Biochemist: The target is a DUF4440 domain-containing protein from Alphaproteobacteria.

Target sequence: MTQSSHLATLSDLNHNYVRSVDQADVKWFDQHLAQDFMNINPDGSRLDRAGFLAQIGRGSVVKEIREHDVKIRLLGDYAVIHARTSYQKPDGTEGAGWYTDDWQLRPEGWRCVSAHVSRS

Starting nanobody, numbered sequentially: QVQLQESGGGLVQAGGSLRLSCAGSGRTVSFKFMAWFRQAPGKEREFVSSIKMSDGSAVYRDSVKGRFTIARDNAANAVYLQMNSLKPEDTAVYYCAALVKDEWKTYWGQGTQVTVSS

Structure prediction before any mutation:
């Protein structure tokens, strides 16, 4: 795959990640998280792959999650994605956050190996 | 330190039912979630269902909704999976998992084989 093909794939994966959080799409994560995936939640709690999958199907406490200002840094077979999020809080007001996700190209395709999410 | 033991697997014809059990021993920590995963030969382990230990709320992968029911027994430190209307594609080794908040660690059982013949 060329560099521009990888960037297009990663852009699509990034959008689907955000959609899957918003829609509690556990199947998508089962298909795209690496077996050694690690996650840090906005509250600082840490989950491995199984813990993340057990959590994500419960749905997000925030709604209408959208990604903005997406920057994809392609570093060979590794990529880092930075982005800002917007979402609706339970009280109806708008919230914001940031994430950094790490992806690695494996024999089965790109897989997310790390996620770190903050919310303000 | 924590040991999980599954039971209840076996061979069943399509349309049949099985009830899987998983009991923990060892340390008496409160788990955030208990869950079932499954793995068919040559495939990656996949999520089936989880239950939040504090309130009993459950999540299911779409392909098992309406057929499988997860339940908990906090006093027994146990989780169960009632599997109804079984299909050949449900054939797998089923693993119990227990998850502690604030650690990148999942405790796994040894697995129990479920085989669904057509």
């Amino acid at each position: 795959m060329t560099q521009s093909s990888h960037l297009a794939t990663l852009s699509d994966l990034n959008h689907n990640y955000v959609r899957s959080v918003d829609q509690a799409d556990v199947k998508w994560f089962d298909q795209h998280l690496a077996q050694d995936f690690m996650n840090i939640n906005p509250d600082g709690s840490r989950l491995d792959r199984a813990g993340f999958l057990a959590q994500i199907g419960r749905g997000s406490v925030v709604k209408e999650i959208r990604e903005h200002d997406v920057k994809i840094r392609l570093l060979g077979d590794y990529a880092v994605i930075h982005a800002r999020t917007s979402y609706q809080k339970p009280d109806g007001t708008e919230g914001a956050g940031w994430y950094t996700d790490d992806w690695q190209l494996r024999p089965e395709g790109w897989r997310c190996v790390s996620a770190h999410v903050s919310r303000s | 330190q924590v040991q999980l033991q599954e039971s209840g697997g076996g061979l069943v014809q399509a349309g049949g039912s099985l009830r899987l059990s998983c009991a923990g021993s060892g340390r008496t920590v409160s788990f955030k979630f208990m869950a079932w995963f499954r793995q068919a030969p040559g495939k990656e382990r996949e999520f089936v269902s989880s239950i939040k230990m504090s309130d009993g709320s459950a999540v299911y992968r779409d392909s098992v909704k309406g057929r499988f029911t997860i339940a908990r027994d906090n006093a027994a430190n146990a989780v169960y999976l009632q599997m109804n209307s079984l299909k050949p594609e449900d054939t797998a080794v089923y693993y119990c998992a227990a998850l502690v908040k604030d650690e990148w660690k999942t405790y796994w059982g040894q697995g129990t084989q479920v085989t669904v013949s057509s």

Structural biologist: Nothing here is measured; all structures and effects on binding are computed predictions.

Biochemist: The first trial combines F33T and S50K. The binder's F33, in CDR1, rests against target A54, Q55 and R58, while S50, in CDR2, touches A54 and hydrogen-bonds to its backbone. Would this make a poorer binder?

Structural biologist: Yes, a far poorer one is predicted, with no reliable placement on the target. Threonine gives up a broad ring, and lysine may crowd the target helix, but their effects can't be separated.

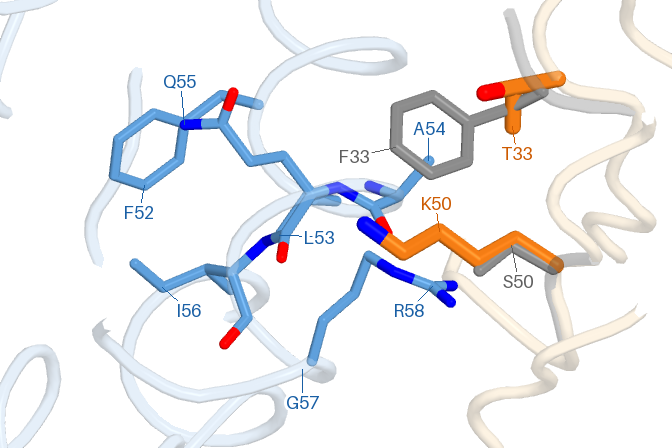
F33T and S50K, overlaid on the parent's pose near target A54, Q55 and R58, with old side chains gray, new ones orange and target residues blue. In every panel, a dashed line is a polar contact in that particular model; the text follows the consensus of the predictions, so the two can differ.

Biochemist: Next, S50M with S57G. S50 bonds to target A54, and S57, also in CDR2, hydrogen-bonds to target R58 through both side chain and backbone. Is complex formation favored or disfavored?

Structural biologist: Strongly disfavored in the prediction, and no convincing complex emerges. Both replacements remove a hydroxyl, which plausibly costs hydrogen bonds to that helix.

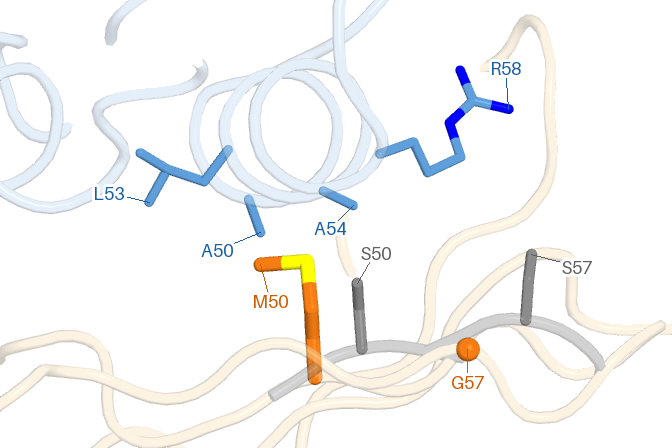
S50M and S57G near target A54 and R58.

Biochemist: K32, in CDR1, only grazes target Q55. Does K32D give a stronger or weaker binder?

Structural biologist: Neither; predicted binding is comparable, so the parent stays. D32 makes no lasting target contact, which probably explains why reversing the charge matters little. Elsewhere, binder E46 comes near the similarly charged target D30.

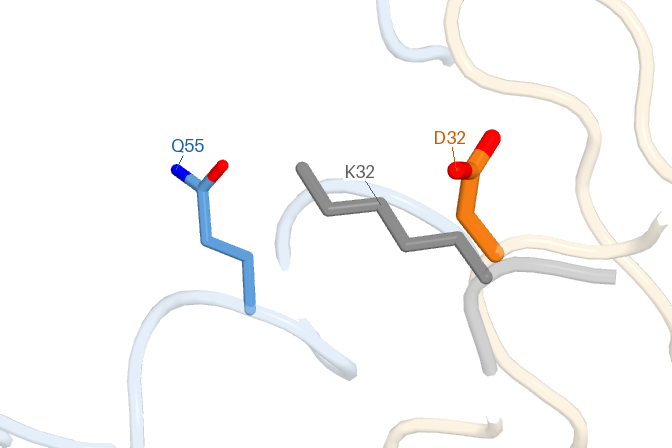
K32D beside target Q55.

Biochemist: F33 lies against target A54, Q55 and R58, and V59, in CDR2, against target G57 and R58. True or false: F33V with V59Y would outperform the parent.

Structural biologist: False; it is expected to underperform badly, and its position is uncertain. One hydrophobic side chain shrinks while another grows, and either could spoil the fit.

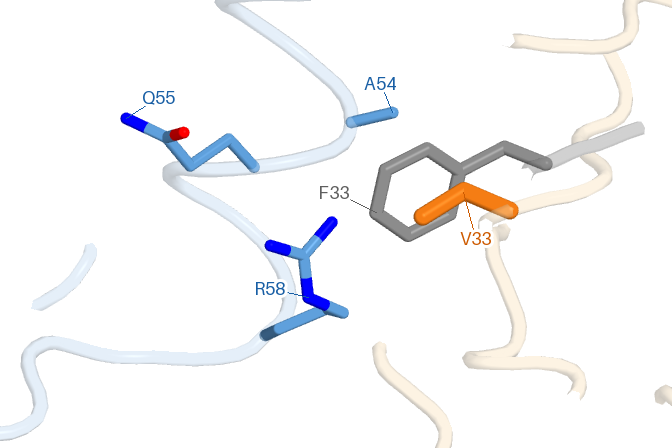
F33V with target A54, Q55 and R58.

Biochemist: S50 bonds to target A54. The binder's D102, in CDR3, touches target S45 and hydrogen-bonds through its backbone to target R46. Keep or cut S50G with D102S?

Structural biologist: Cut; predicted binding worsens sharply, without a dependable pose. Glycine cannot supply serine's side-chain hydrogen bond, though the smaller residue at 102 may contribute too.

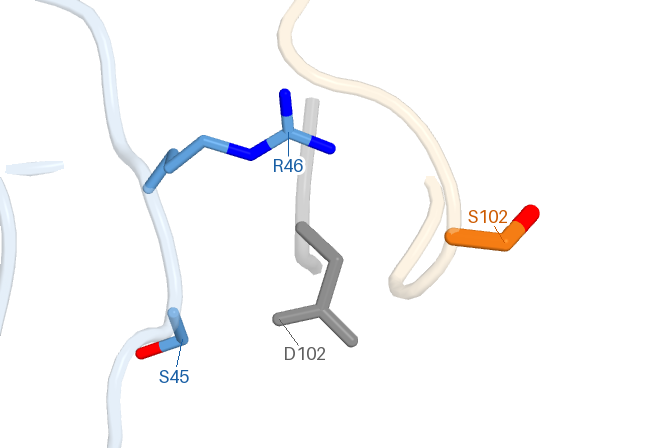
D102S overlaid on the parent's pose, near target S45 and R46.

Biochemist: K52, in CDR2, leans on target R58. K101, in CDR3, touches target S45 and forms a salt bridge with target D43. Does K52S with K101S improve affinity?

Structural biologist: Yes, predicted affinity improves greatly, and this becomes the parent. S52 just brushes R58, and S101 holds no steady contact. Binder D55 gains a salt bridge to R58, while S57 loses its backbone bond there and E46 approaches target D30. Removing a positive charge beside an arginine may outweigh the lost D43 bridge, although neither replacement is isolated.

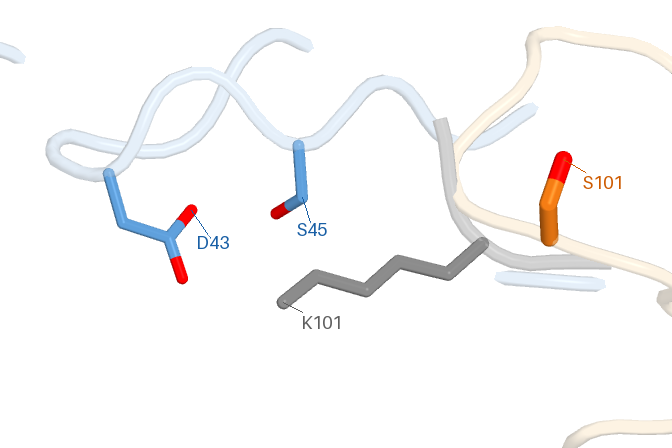
K101S near target D43 and S45.

Biochemist: E103, in CDR3, shares a backbone-to-backbone hydrogen bond with R46 in a target strand. Would E103N make a poorer binder?

Structural biologist: No, a better one is predicted, and it is carried forward. N103 makes only light contact with R46 here, so the contacts don't explain the gain.

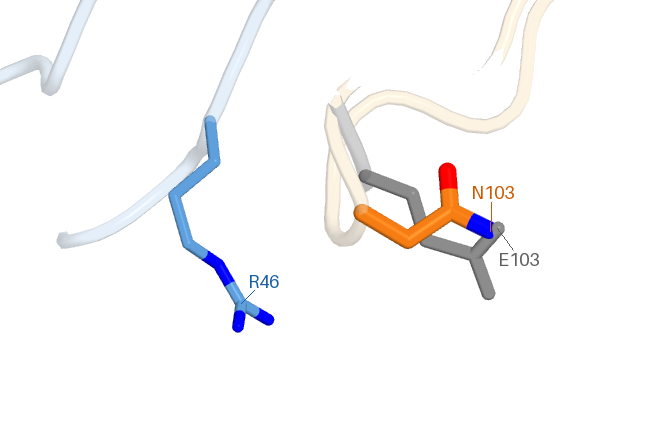
E103N beside target R46.

Biochemist: W104, in CDR3, nestles against target M38, I40, R46 and L47. It hydrogen-bonds to the backbone of N39 and pairs backbones with R46. Does W104Y favor or disfavor the complex?

Structural biologist: It heavily disfavors it in the prediction. Tyrosine keeps M38, R46, L47 and the backbone pairing, but loses I40 and the N39 bond. Binder D102 also loses its backbone bond to R46. The site apparently needs tryptophan's larger ring and its NH donor; being aromatic seems insufficient.

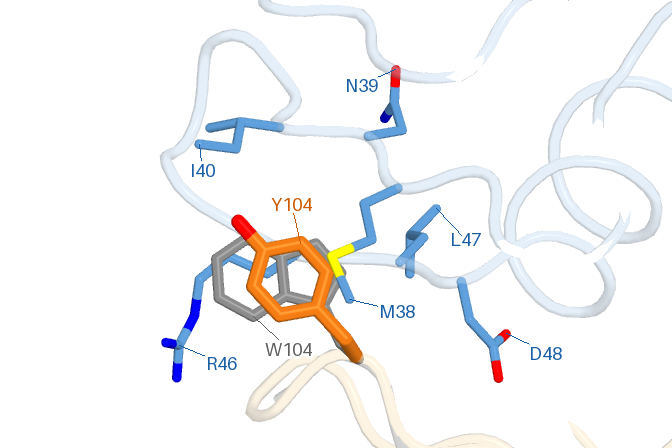
W104Y among target M38, N39, I40, R46 and L47.

Biochemist: Now D55Q with W104R. D55, in CDR2, pairs with the charge of target R58, and W104 occupies that site around target M38, I40 and L47. Stronger or weaker?

Structural biologist: Much weaker, as modelled, with no trustworthy arrangement. Glutamine cannot make a salt bridge, and arginine brings charge to a largely hydrophobic patch. Given the tyrosine result, losing tryptophan might be enough.

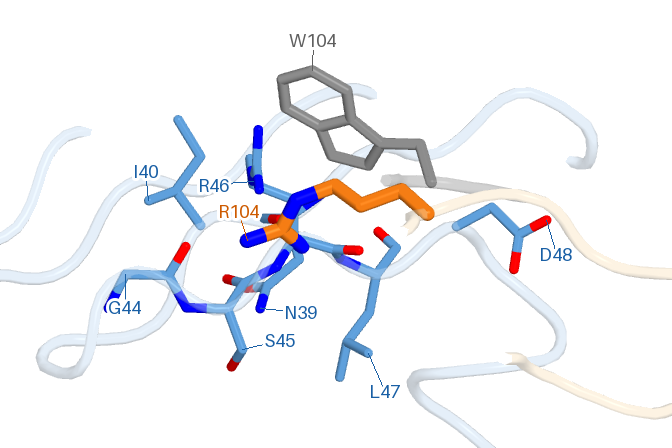
W104R overlaid on the parent's pose, near target N39, I40, R46 and L47.

Biochemist: The backbone of binder D102 bonds to target R46, which N103 lightly touches. True or false: D102G with N103E would beat the parent.

Structural biologist: False; it is predicted to fall far behind, and its docking is unresolved. N103E undoes an earlier gain, and glycine may loosen the loop where it meets the target strand.

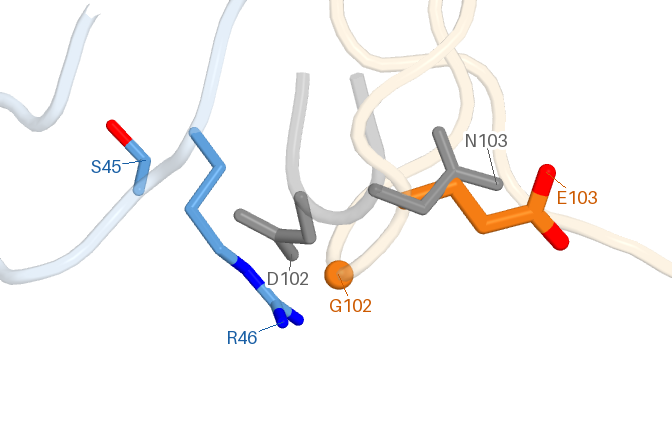
D102G and N103E near target S45 and R46.

Biochemist: S52 skims target R58, and D55 makes a salt bridge with it. What is your call on S52I with D55A?

Structural biologist: Cut; computed binding is far worse, and no clear pose appears. Two polar side chains become nonpolar beside an arginine, probably leaving its charge less well compensated.

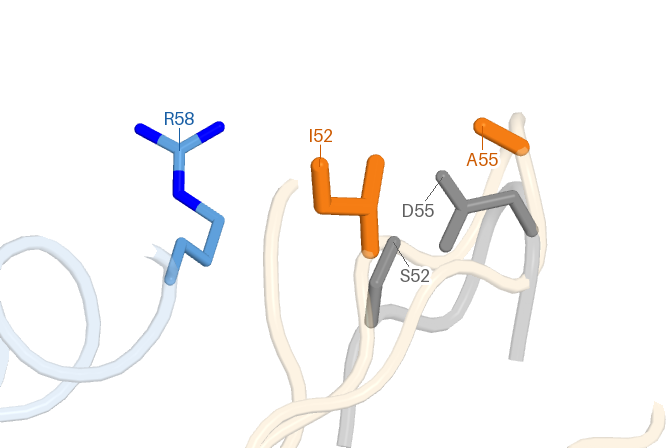
S52I and D55A around target R58.

Biochemist: In the current parent, F33 contacts target Q55 and R58. Does F33V by itself improve affinity?

Structural biologist: No, predicted affinity drops steeply. Valine still reaches Q55 but no longer R58. A flat ring can support arginine's long side chain, and valine is probably too short for that. The same loss could have hurt both earlier pairs that replaced F33.

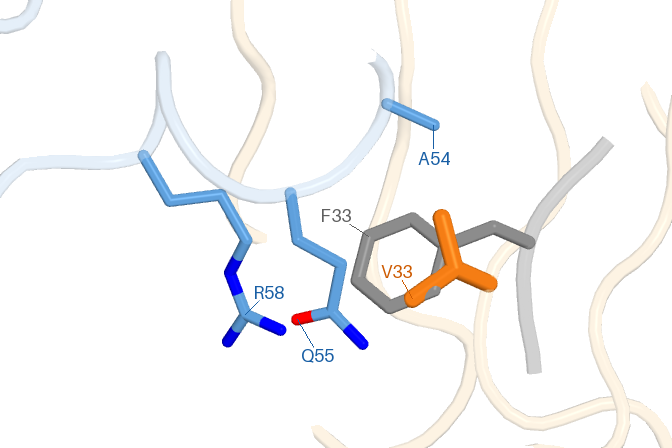
F33V facing target A54, Q55 and R58.

Biochemist: Suppose V59Y and S101Y were present. V59 sits against target G57 and R58, and S101 now shares a backbone hydrogen bond with target R46. Would the binder be poorer?

Structural biologist: Yes, far poorer by prediction, with no settled placement. Either ring might be too bulky. V59Y has appeared in two unfavorable pairs, which raises suspicion without isolating it.

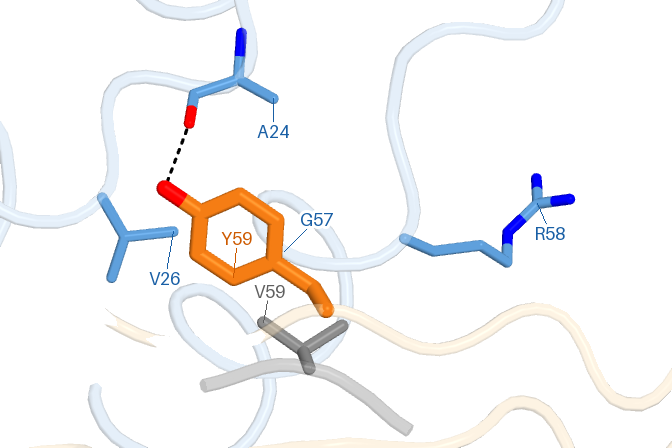
V59Y near target V26, G57 and R58.

Biochemist: S57 hydrogen-bonds to target R58, and S101 has that backbone bond to target R46. Is binding favored or disfavored by S57D with S101K?

Structural biologist: Favored in the prediction, making this the parent. D57 lies against R58 and adds a second salt bridge to it, while the restored K101 has no stable contact. Binder D102 now pairs backbones with R46, replacing its earlier bond, and touches target L47. The backbone of binder R45 also bonds to target R49. The extra acid is an appealing explanation, but the gain belongs to the pair.

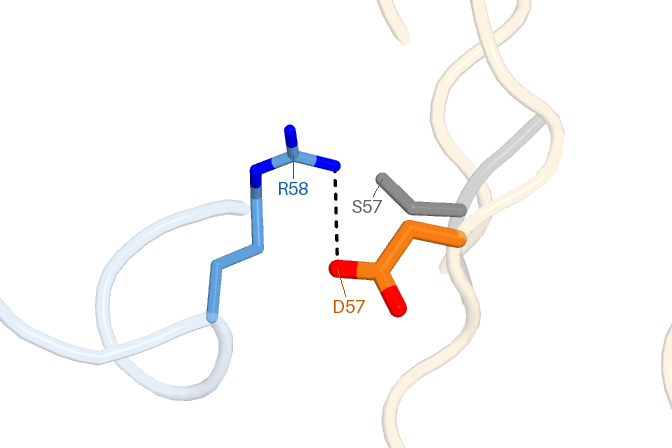
S57D beside target R58.

Biochemist: K32 makes glancing contact with target Q55, and V59 rests on target G57 and R58. Is K32S with V59E stronger or weaker?

Structural biologist: Predicted to be much weaker, without a credible complex. Position 32 tolerated aspartate earlier, so I suspect V59E, which puts charge where a compact hydrophobic group lay. An acid near R58 apparently isn't always helpful.

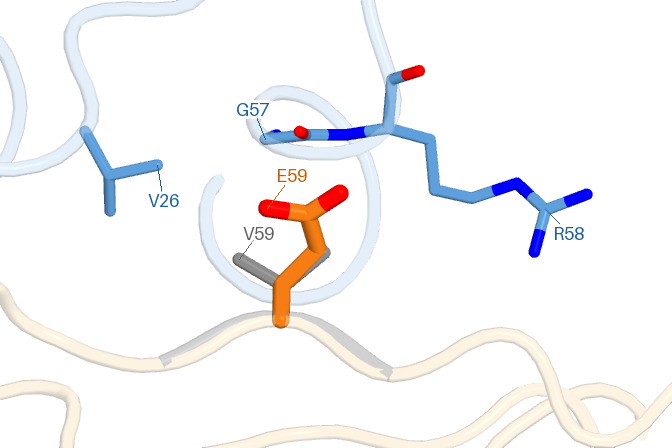
V59E overlaid on the parent's pose, near target V26, G57 and R58.

Biochemist: S50 still touches target A54 and bonds to its backbone. True or false: S50R alone would outperform the parent.

Structural biologist: False; it is expected to do far worse. The nanobody adopts a different pose, where R50 forms a salt bridge with the target's D102 and a hydrogen bond with target S114. Arginine probably cannot fit against A54, and new bonds elsewhere don't make up for it.

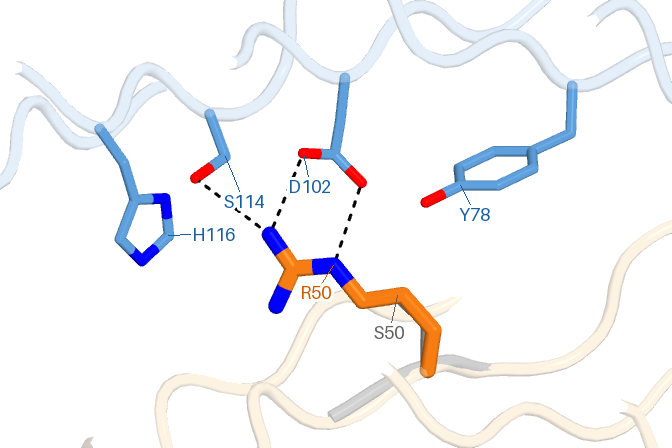
S50R near target D102 and S114, with the parent laid onto the new pose.

Biochemist: S52 lightly contacts target R58. Binder D102 touches target S45 and L47, pairs backbones with R46 and hydrogen-bonds to Q55. Keep or cut S52R with D102E?

Structural biologist: Cut; modelled binding falls a long way, and the pose is doubtful. Arginine returns positive charge to the neighborhood of R58, while glutamate's extra carbon may upset the contacts at 102. Either could be responsible.

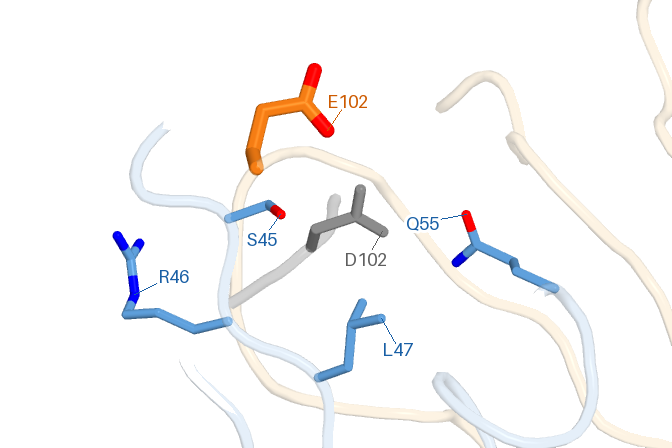
D102E overlaid on the parent's pose, among target S45, R46, L47 and Q55.

Biochemist: S50 bonds to target A54, and D57 lies along target R58 in a salt bridge. Does S50L with D57W improve affinity?

Structural biologist: No, predicted affinity falls sharply, and the binder finds no reliable position. Both replacements trade a small polar group for hydrophobic bulk, presumably sacrificing the hydrogen bond and the salt bridge.

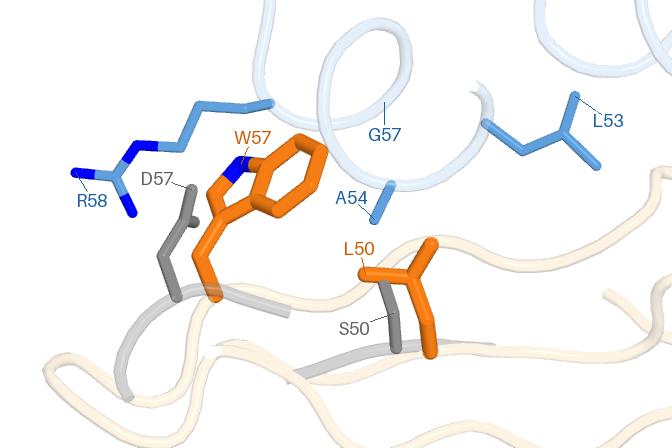
S50L and D57W near target L53, A54, G57 and R58.

Biochemist: Which design comes out best overall?

Structural biologist: The one carrying K52S, S57D and E103N, with K101 back as it began. It has a confidently modelled interface and is predicted to bind far better than the starting nanobody.

Its sequence is: QVQLQESGGGLVQAGGSLRLSCAGSGRTVSFKFMAWFRQAPGKEREFVSSISMSDGDAVYRDSVKGRFTIARDNAANAVYLQMNSLKPEDTAVYYCAALVKDNWKTYWGQGTQVTVSS

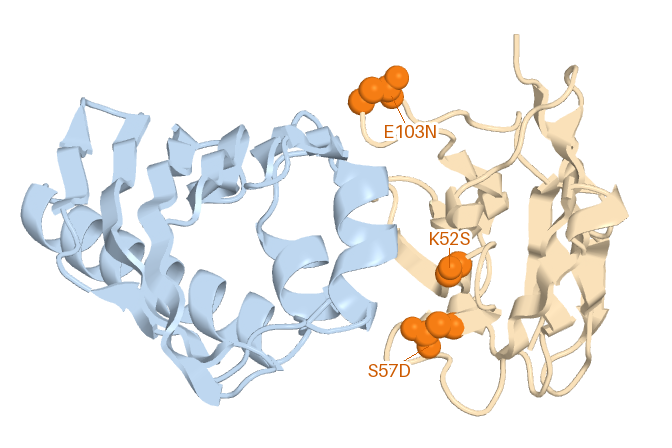
The final complex, with the target pale blue, the binder pale orange and side chains that differ from the start as orange spheres.

Biochemist: So what does this target want from a binder?

Structural biologist: The predictions favor gripping a helix and the neighboring strands together. Around target R58, they favor an aromatic ring at binder position 33, aspartates at 55 and 57, a small neutral residue at 52 and a compact hydrophobic one at 59. Against target A54, position 50 seems to need serine's small size and hydroxyl. Apart from F33, evidence on these preferences comes mostly from paired replacements.

On the strands, they favor tryptophan at 104, covering target M38, I40 and L47 while bonding to N39. Aspartate at 102 and asparagine at 103 accompany it, with all three pairing backbones with target R46 in the best design. Binder F37, F47 and W108 add hydrophobic contacts, and R61 bridges to target D30, though none of those four is varied.

The predictions argue against shrinking F33 or W104, adding bulk at 50, loosening the loop at 102, or placing positive charge beside target R58.